# Designing a minibinder against a Bet v I/Major latex protein domain

The target is a Bet v I/Major latex protein domain-containing protein from Crotonoideae: MELAGNLEADVELKSSANEFFKVFTIQRYLIPIASPDKVQHIFWETAGSVKLFTWKYTIDGKQEIFKEKTEIDEPNNAVTLTGVEGDPLEQYKSYKGTFTAIPKNSGALVKINLEYEKFKPSDAPPTKYLNFLISLVKDVDAYLVKR

The starting minibinder has 94 residues: MITLSELLKELEEELKKGRTNKDLEELQDLSDNYAGIAYIKDDIHYAIQVFKNIRTGKYILVFVEQHEDSDDPEIYAIEITEEQYKLIKELMRQ

The predicted pose of the binder on its target:
């Protein structure tokens, strides 16, 4: 009986891994510019070494909110967003996304990993959220190419 | 009760004097006690951050505005009082 699981996706980028990683770690204020129909509001604050981000976004025509603890693994070009509260945590007992930016000869590859725990075995995996994140990564790539 | 928008409007004259070419992350310099927001209103993209500069001890407000039809953001950084810093952080949470 598996309540815990993960979903994974690979997204090919035209922009560099370094540029993408900067946006997803220290330049998140660009994300509403890159994808205004998906992400409309980001609030962040530090509490000591803890980085907390609250996202307001639109998915399937519905506004949602997600608060997460961000952890940056700079040597591995990875950033992890661990859910603290919000709409995804009303559907899943736990919810954690990791974005890893891998350099390529031309462009980059971004790996998206969604780790989750369901409330019930019959609950669906978070494919809605994975598809949203894939599309958001593509919007950020397109923004980086055109700016 | 004052809103963040009303407070920023009161600071408008000071903000204009703080025009800079530095990006928000360049201005932030490492700080363990910062807060910010980024949002869209009326086709204008905003980013606002407050922090304490760990070298000087000064409190800084960064304000970024980019109109939908502009290629370049307008970025402003000014020194604020500790009281303003605390108030802005609280208003950001609302």
């Amino acid at each position: 009986m598996e309540l815990a699981g993960n979903l994974e996706a690979d997204v090919e980028l035209k922009s560099s891994a370094n540029e993408f990683f900067k946006v997803f770690t220290i330049q998140r204020y660009l994300i509403p510019i890159a994808s205004p129909d998906k992400v409309q509001h980001i609030f962040w604050e530090t509490a000591g070494s803890v980085k907390l981000f609250t996202w307001k976004y639109t998915i399937d025509g519905k506004q949602e909110i997600f608060k997460e603890k961000t952890e940056i693994d700079e040597p591995n070009n990875a950033v992890t967003l661990t859910g603290v509260e919000g709409d995804p945590l009303e559907q899943y007992k736990s919810y954690k996304g990791t974005f890893t930016a891998i350099p390529k000869n031309s462009g980059a590859l971004v790996k998206i990993n969604l780790e989750y725990e369901k409330f019930k075995p019959s609950d669906a995996p978070p494919t809605k959220y994975l598809n949203f994140l894939i599309s958001l990564v593509k919007d950020v790539d397109a923004y980086l190419v055109k700016r | 009760m004052i809103t963040l928008s009303e407070l920023l409007k009161e600071l408008e004259e000071e903000l204009k004097k703080g025009r800079t070419n530095k990006d928000l992350e360049e201005l932030q310099d490492l700080s363990d006690n910062y807060a910010g927001i980024a949002y869209i209103k009326d086709d204008i993209h905003y980013a606002i951050q407050v922090f304490k500069n760990i070298r000087t001890g000064k409190y800084i407000l960064v304000f970024v505005e980019q109109h939908e039809d502009s290629d370049d953001p307008e970025i402003y950084a000014i020194e604020i009082t500790e009281e303003q810093y605390k108030l802005i952080k609280e208003l950001m949470r609302q």

The site combines an exposed target strand, running from Q40 to A47, with a helical patch around Y29, P32 and I33. Binder strand 1 pairs with that strand through backbone hydrogen bonds, while side chains from strand 2 and helices 2 and 3 flank the pairing.

Every binding label here comes from assessing predicted structures, so neither structures nor outcomes are measured. Each trial mutates the best binder so far, called the incumbent.

## The helical patch and the strand edge

In trial 1, the E25R and I40F variant is predicted to perform far worse than the incumbent. Binder E25, in helix 2, hydrogen-bonds to target Q27 and Y29, whereas arginine only rests against target I26. Binder I40, in strand 1, sits against target P32 and P36 and shares a backbone hydrogen bond with Q40. Phenylalanine loses all this and merely grazes Q40, perhaps because the ring is too bulky. Either mutation could be responsible.

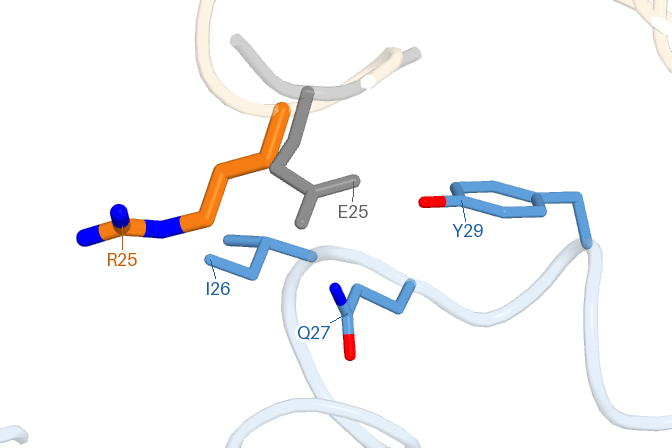
E25R near target I26, Q27 and Y29, with the old side chain gray, the new one orange and target residues blue. These views use one predicted model apiece and draw its polar contacts as dashes; only those that persist from model to model count as bonds in the text.

In trial 2, predicted affinity following H45F and M92L is maintained. At binder position 45, in strand 2, phenylalanine keeps histidine's contact with target I33 and also reaches Y29. In helix 3, leucine covers target F43 as methionine does. Both are hydrophobic groups on hydrophobic surfaces, but binder I40 loses target P36 and binder A47 loses Y29, which may cancel any benefit. The incumbent stays.

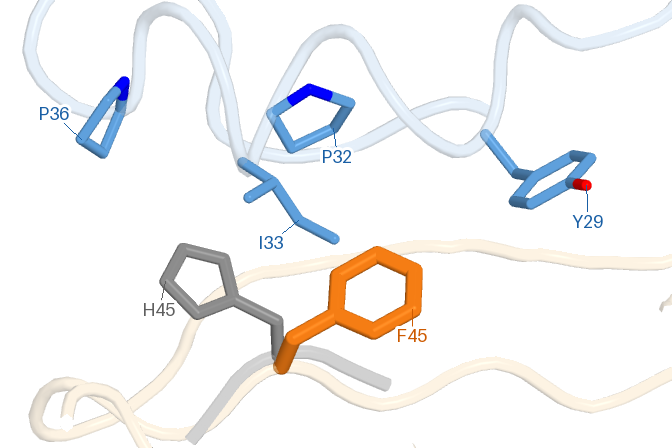
H45F beside target Y29, P32, I33 and P36.

In trial 3, modelled affinity following Y34Q and A38P turns out far lower. In the incumbent, binder Y34 lies against target W44 and T46, and binder A38 against Y29 and W44. Both also join the backbone pairing, with T46 and I42 respectively. The variant cannot be placed reliably on the target. Proline lacks an amide hydrogen and distorts strands, making it a natural suspect, though Y34Q may contribute.

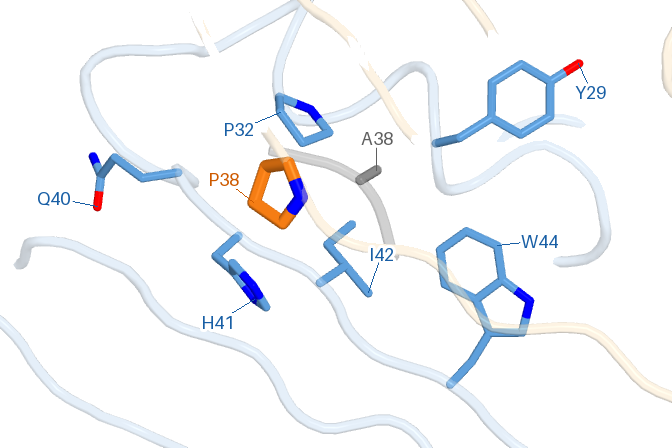
A38P laid onto the earlier design's pose, with target Y29, P32, Q40, H41, I42 and W44.

In trial 4, the prediction places I40E and M92Q far below the incumbent. Binder I40 and M92 cover the target's prolines and F43 respectively. Neither replacement holds a consistent contact, and the binder docks differently. Polar groups are plausibly a poor match for these greasy surfaces.

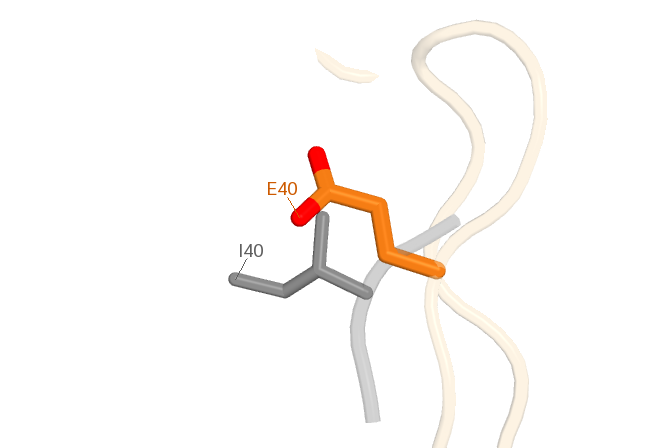
I40E, with the old binder laid onto the new pose and no target residue near enough to draw.

In trial 5, the computed call for E25Y and I37F is a large loss. Tyrosine at binder position 25 leans on target K22 and I26, giving up the hydrogen bonds to Q27 and Y29. Phenylalanine at 37, in strand 1, keeps target H41 and adds F43, while binder A47 loses Y29. As in trial 1, the missing hydrogen bonds may matter, but the larger ring at 37 could also strain the fit.

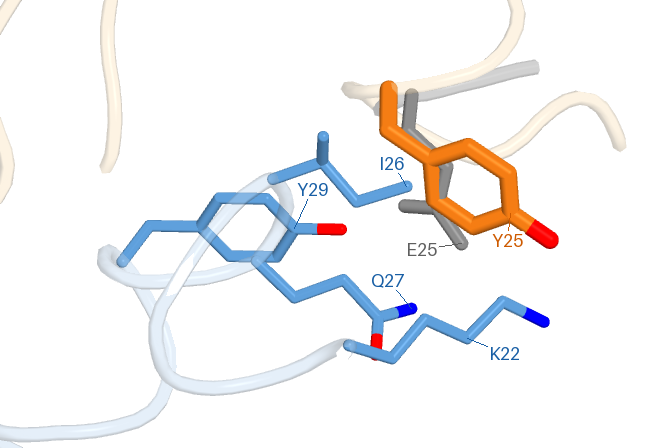
E25Y among target K22, I26, Q27 and Y29.

## Around target W44 and T46

In trial 6, the D23E and D32H variant is predicted to perform worse than the incumbent. Both are binder loop positions. Residue 23 only brushes target Y29, before and after. D32 skims target T46, A47 and G48, whereas histidine makes no lasting contact, although binder N33 gains a hydrogen bond to the G48 backbone. Such faint contacts do not explain the drop.

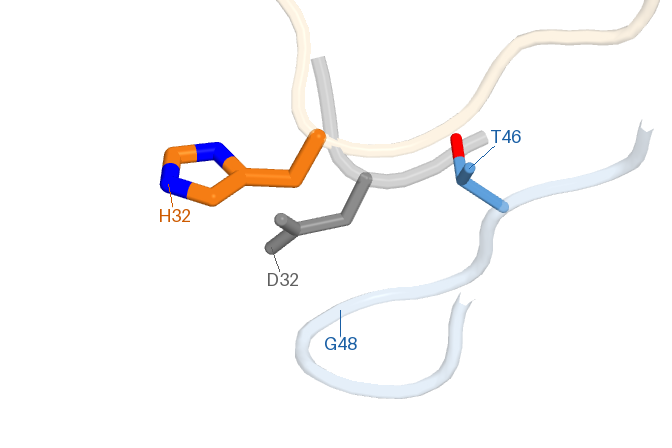
D32H with target T46 and G48.

In trial 7, expected affinity following Y34L and M92L holds level with the incumbent's. Binder L34 keeps the backbone pairing with target T46 but loses tyrosine's side-chain contacts with W44 and T46, and L92 still covers target F43. Binder E25 trades its hydrogen bonds for a salt bridge with target K22, binder Q28 hydrogen-bonds to target Q27, and binder D32 forms a salt bridge with target K51. These new polar contacts may compensate, but neither mutation is kept.

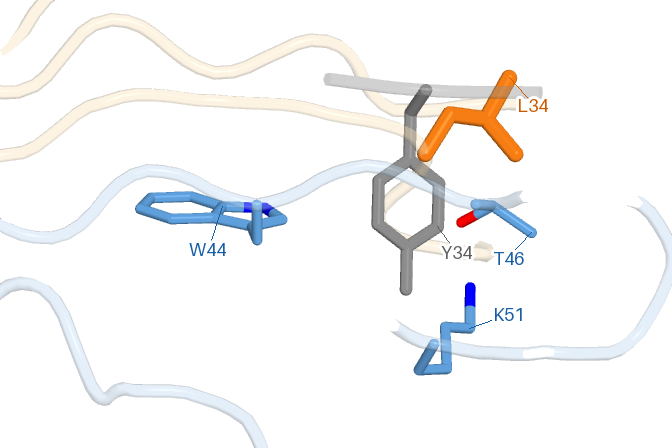
Y34L with target W44, T46 and K51.

In trial 8, predicted affinity following L24F and Y34Q turns out lower. Binder L24, in helix 2, nestles against target Y29, which the larger phenylalanine hardly reaches. Binder Q34 keeps only the backbone bond to target T46. The hydrogen bonds from binder E25 to target Y29 and binder Q49 to target W44 also disappear, although binder N33 gains one to W44. Poorer coverage of both aromatic rings is a plausible cause.

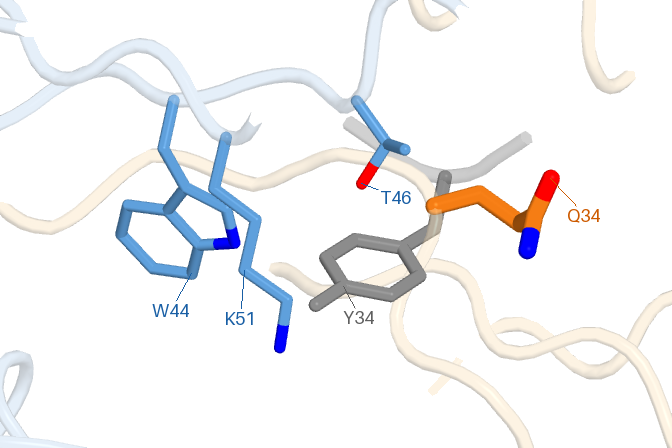
Y34Q with target W44, T46 and K51.

In trial 9, modelling puts Y34Q, A38I and I48M far below the incumbent. Binder Q34 again holds target T46 through the backbone alone. Binder I38 keeps target Y29 and the pairing with I42 but loses W44, and in strand 2, M48 drops isoleucine's slight touch on W44. Binder E25 and A47 also lose their bond and contact with Y29, and binder Q49 its bond to W44. Isoleucine may crowd a space that fits alanine, though nothing isolates that effect.

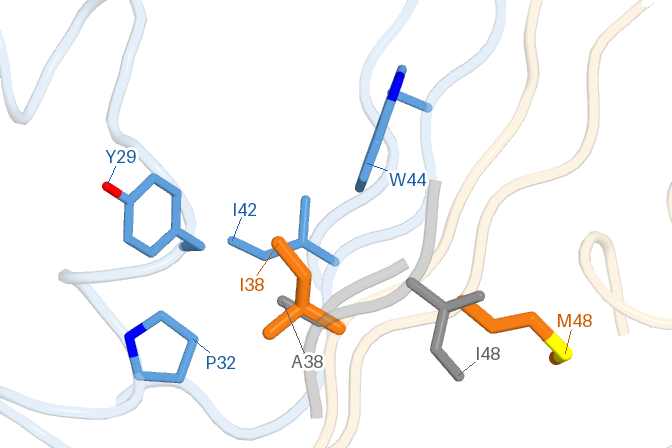
A38I and I48M with target Y29, P32, I42 and W44.

## Along the paired strand and the neighbouring sheet

In trial 10, the computed call for A35V and I37V is a gain. Binder A35 touches target E45, and valine extends that contact to F43. Binder V37 keeps isoleucine's contact with target H41 despite being smaller. Valine favors strand geometry, and shifting bulk from 37 to 35 may fit this face better. The credit belongs to the pair, which enters the incumbent.

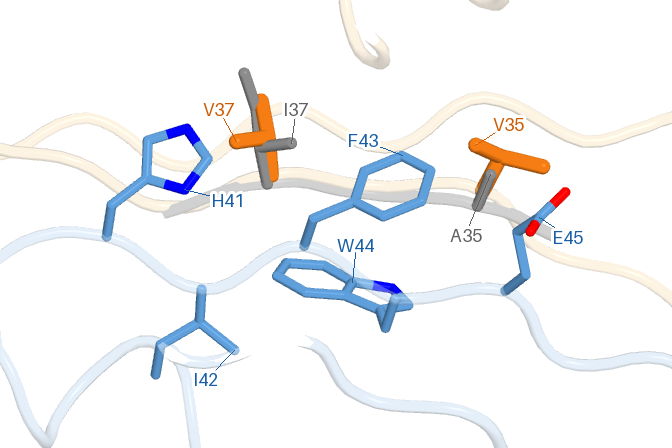
I37V and A35V along target H41, I42, F43, W44 and E45.

In trial 11, the L24V and G36M variant is predicted to perform far worse than this new incumbent. Binder L24 contacts target Y29, and binder G36 pairs with the backbone of target W44. The variant yields no trustworthy placement. Position 36 lies between 34 and 38, whose side chains both meet W44, so methionine probably intrudes on the ring's space. Shortening L24 could hurt too.

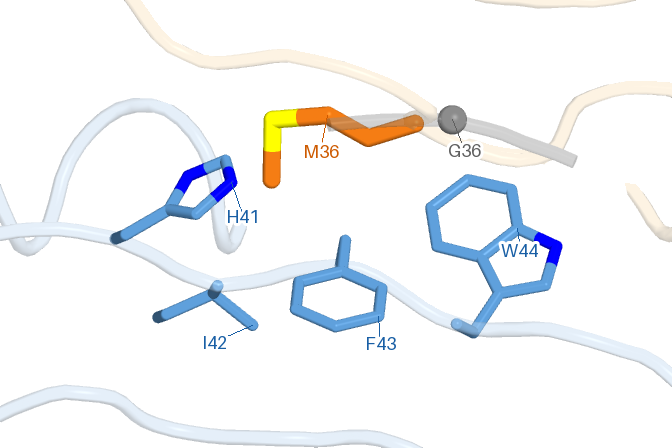
G36M with target H41, I42, F43 and W44.

In trial 12, predicted affinity following Q49D, R55E and Q66K increases. Binder D49, in strand 2, keeps the hydrogen bond to target W44, and its carboxylate may be a better acceptor for the indole NH. Binder K66, in strand 3, lies against target I33 as glutamine does, while loop position 55 stays clear of the target. Binder E25 loses its bond to target Y29, so that bond appears dispensable. The contacts do not single out a cause, and all three mutations are carried forward.

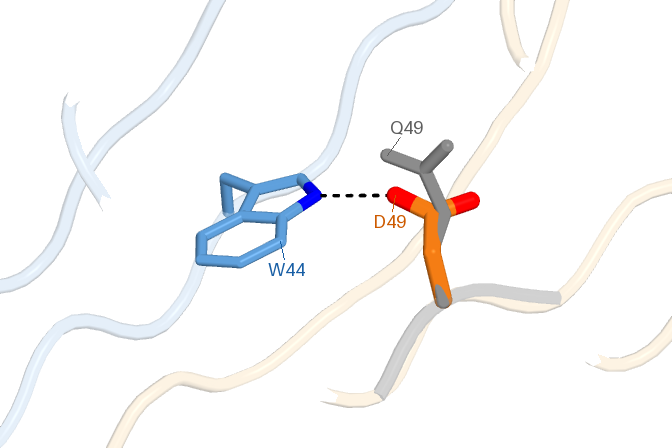
Q49D beside target W44.

## Binder strand 1 near target A47

In trial 13, modelled affinity following Q28Y, N33V and M92I turns out lower. Binder Y28, in helix 2, loses glutamine's faint contact with target W44. Binder N33 rests on target A47, whereas valine only skims T46. Binder I92 keeps target F43 and adds a backbone hydrogen bond to H41. The pose shifts, bringing binder I40 and H45 to target Y29 but pulling L24 off it and breaking the bond from binder E25 to target Q27. That weaker hold by helix 2 may outweigh the additions.

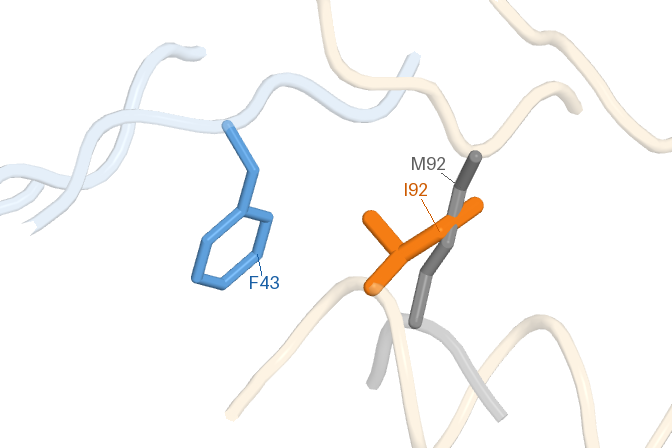
M92I beside target F43.

In trial 14, the prediction places N33V and Y34L below the incumbent. Binder V33 exchanges the target A47 contact for a backbone hydrogen bond to T46, and L34 keeps only its backbone pairing. Binder D49 settles against target W44, but binder E25 loses target I26 and Q27. Since Y34L is tolerated in trial 7, suspicion leans toward N33V, although the background differs.

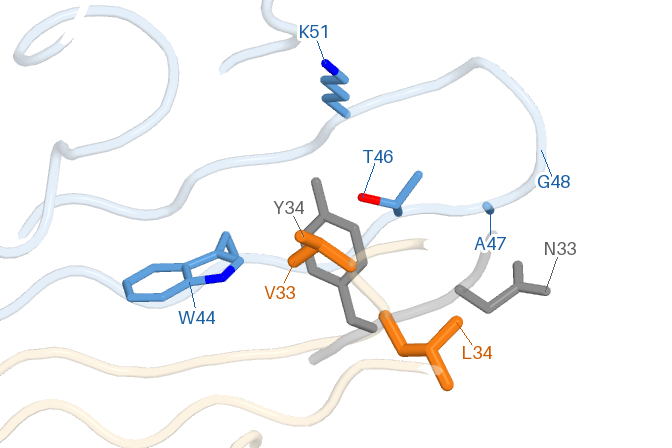
Y34L and N33V with target W44, T46, A47, G48 and K51.

In trial 15, the computed call for N33V and P73L is a large loss. Binder V33 again leaves target A47, and binder D32 loses its backbone bond to target G48. Loop position 73 goes from grazing target L30 to grazing Y29 and I33. Asparagine can adopt backbone angles that valine resists, which might explain why every N33V variant falls short, and losing proline may also loosen its loop.

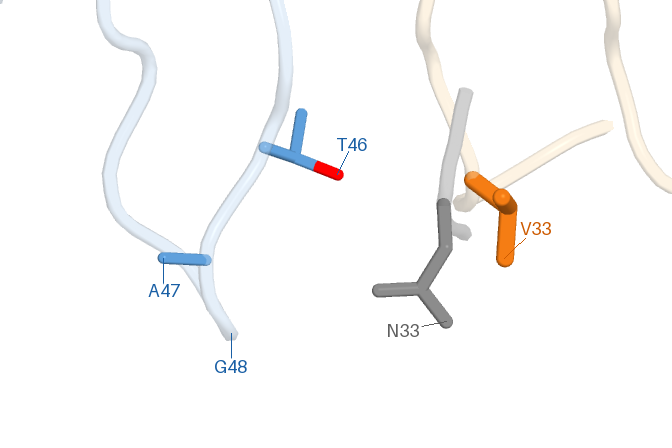
N33V with target T46, A47 and G48.

## What this target wants

The best design is the one from trial 12, carrying A35V, I37V, Q49D, R55E and Q66K. It has a confidently modelled interface and is predicted to bind better than the start: MITLSELLKELEEELKKGRTNKDLEELQDLSDNYVGVAYIKDDIHYAIDVFKNIETGKYILVFVEKHEDSDDPEIYAIEITEEQYKLIKELMRQ

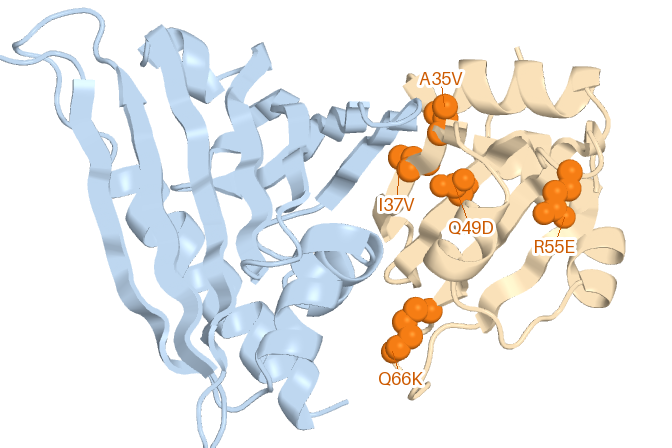
The final complex, with the target pale blue, the binder pale orange and side chains that differ from the start as orange spheres.

The predictions favor an intact binder strand 1, paired through Y34, G36 and A38 with target T46, W44 and I42. Glycine at 36 and alanine at 38 appear to leave room for target W44, with binder Y34 against its ring and D49 accepting a hydrogen bond. Valines at binder 35 and 37 suit the face bearing target H41, F43 and E45.

Around that core, the models favor aliphatic side chains: binder L24 on target Y29, I40 on the target's prolines, and methionine or leucine at 92 on target F43. Binder H45 and K66 cover target I33. The best design also keeps binder E25 bonded to target Q27, binder R93 salt-bridged to target E45, and binder D32 and N33 beside target G48 and A47.

The predictions disfavor proline or added bulk at binder 36 and 38, polar residues at 40 and 92, large replacements at 24, 25 and 40, glutamine at 34 and valine at 33. Each appears only alongside other mutations, so these cautions remain inferences.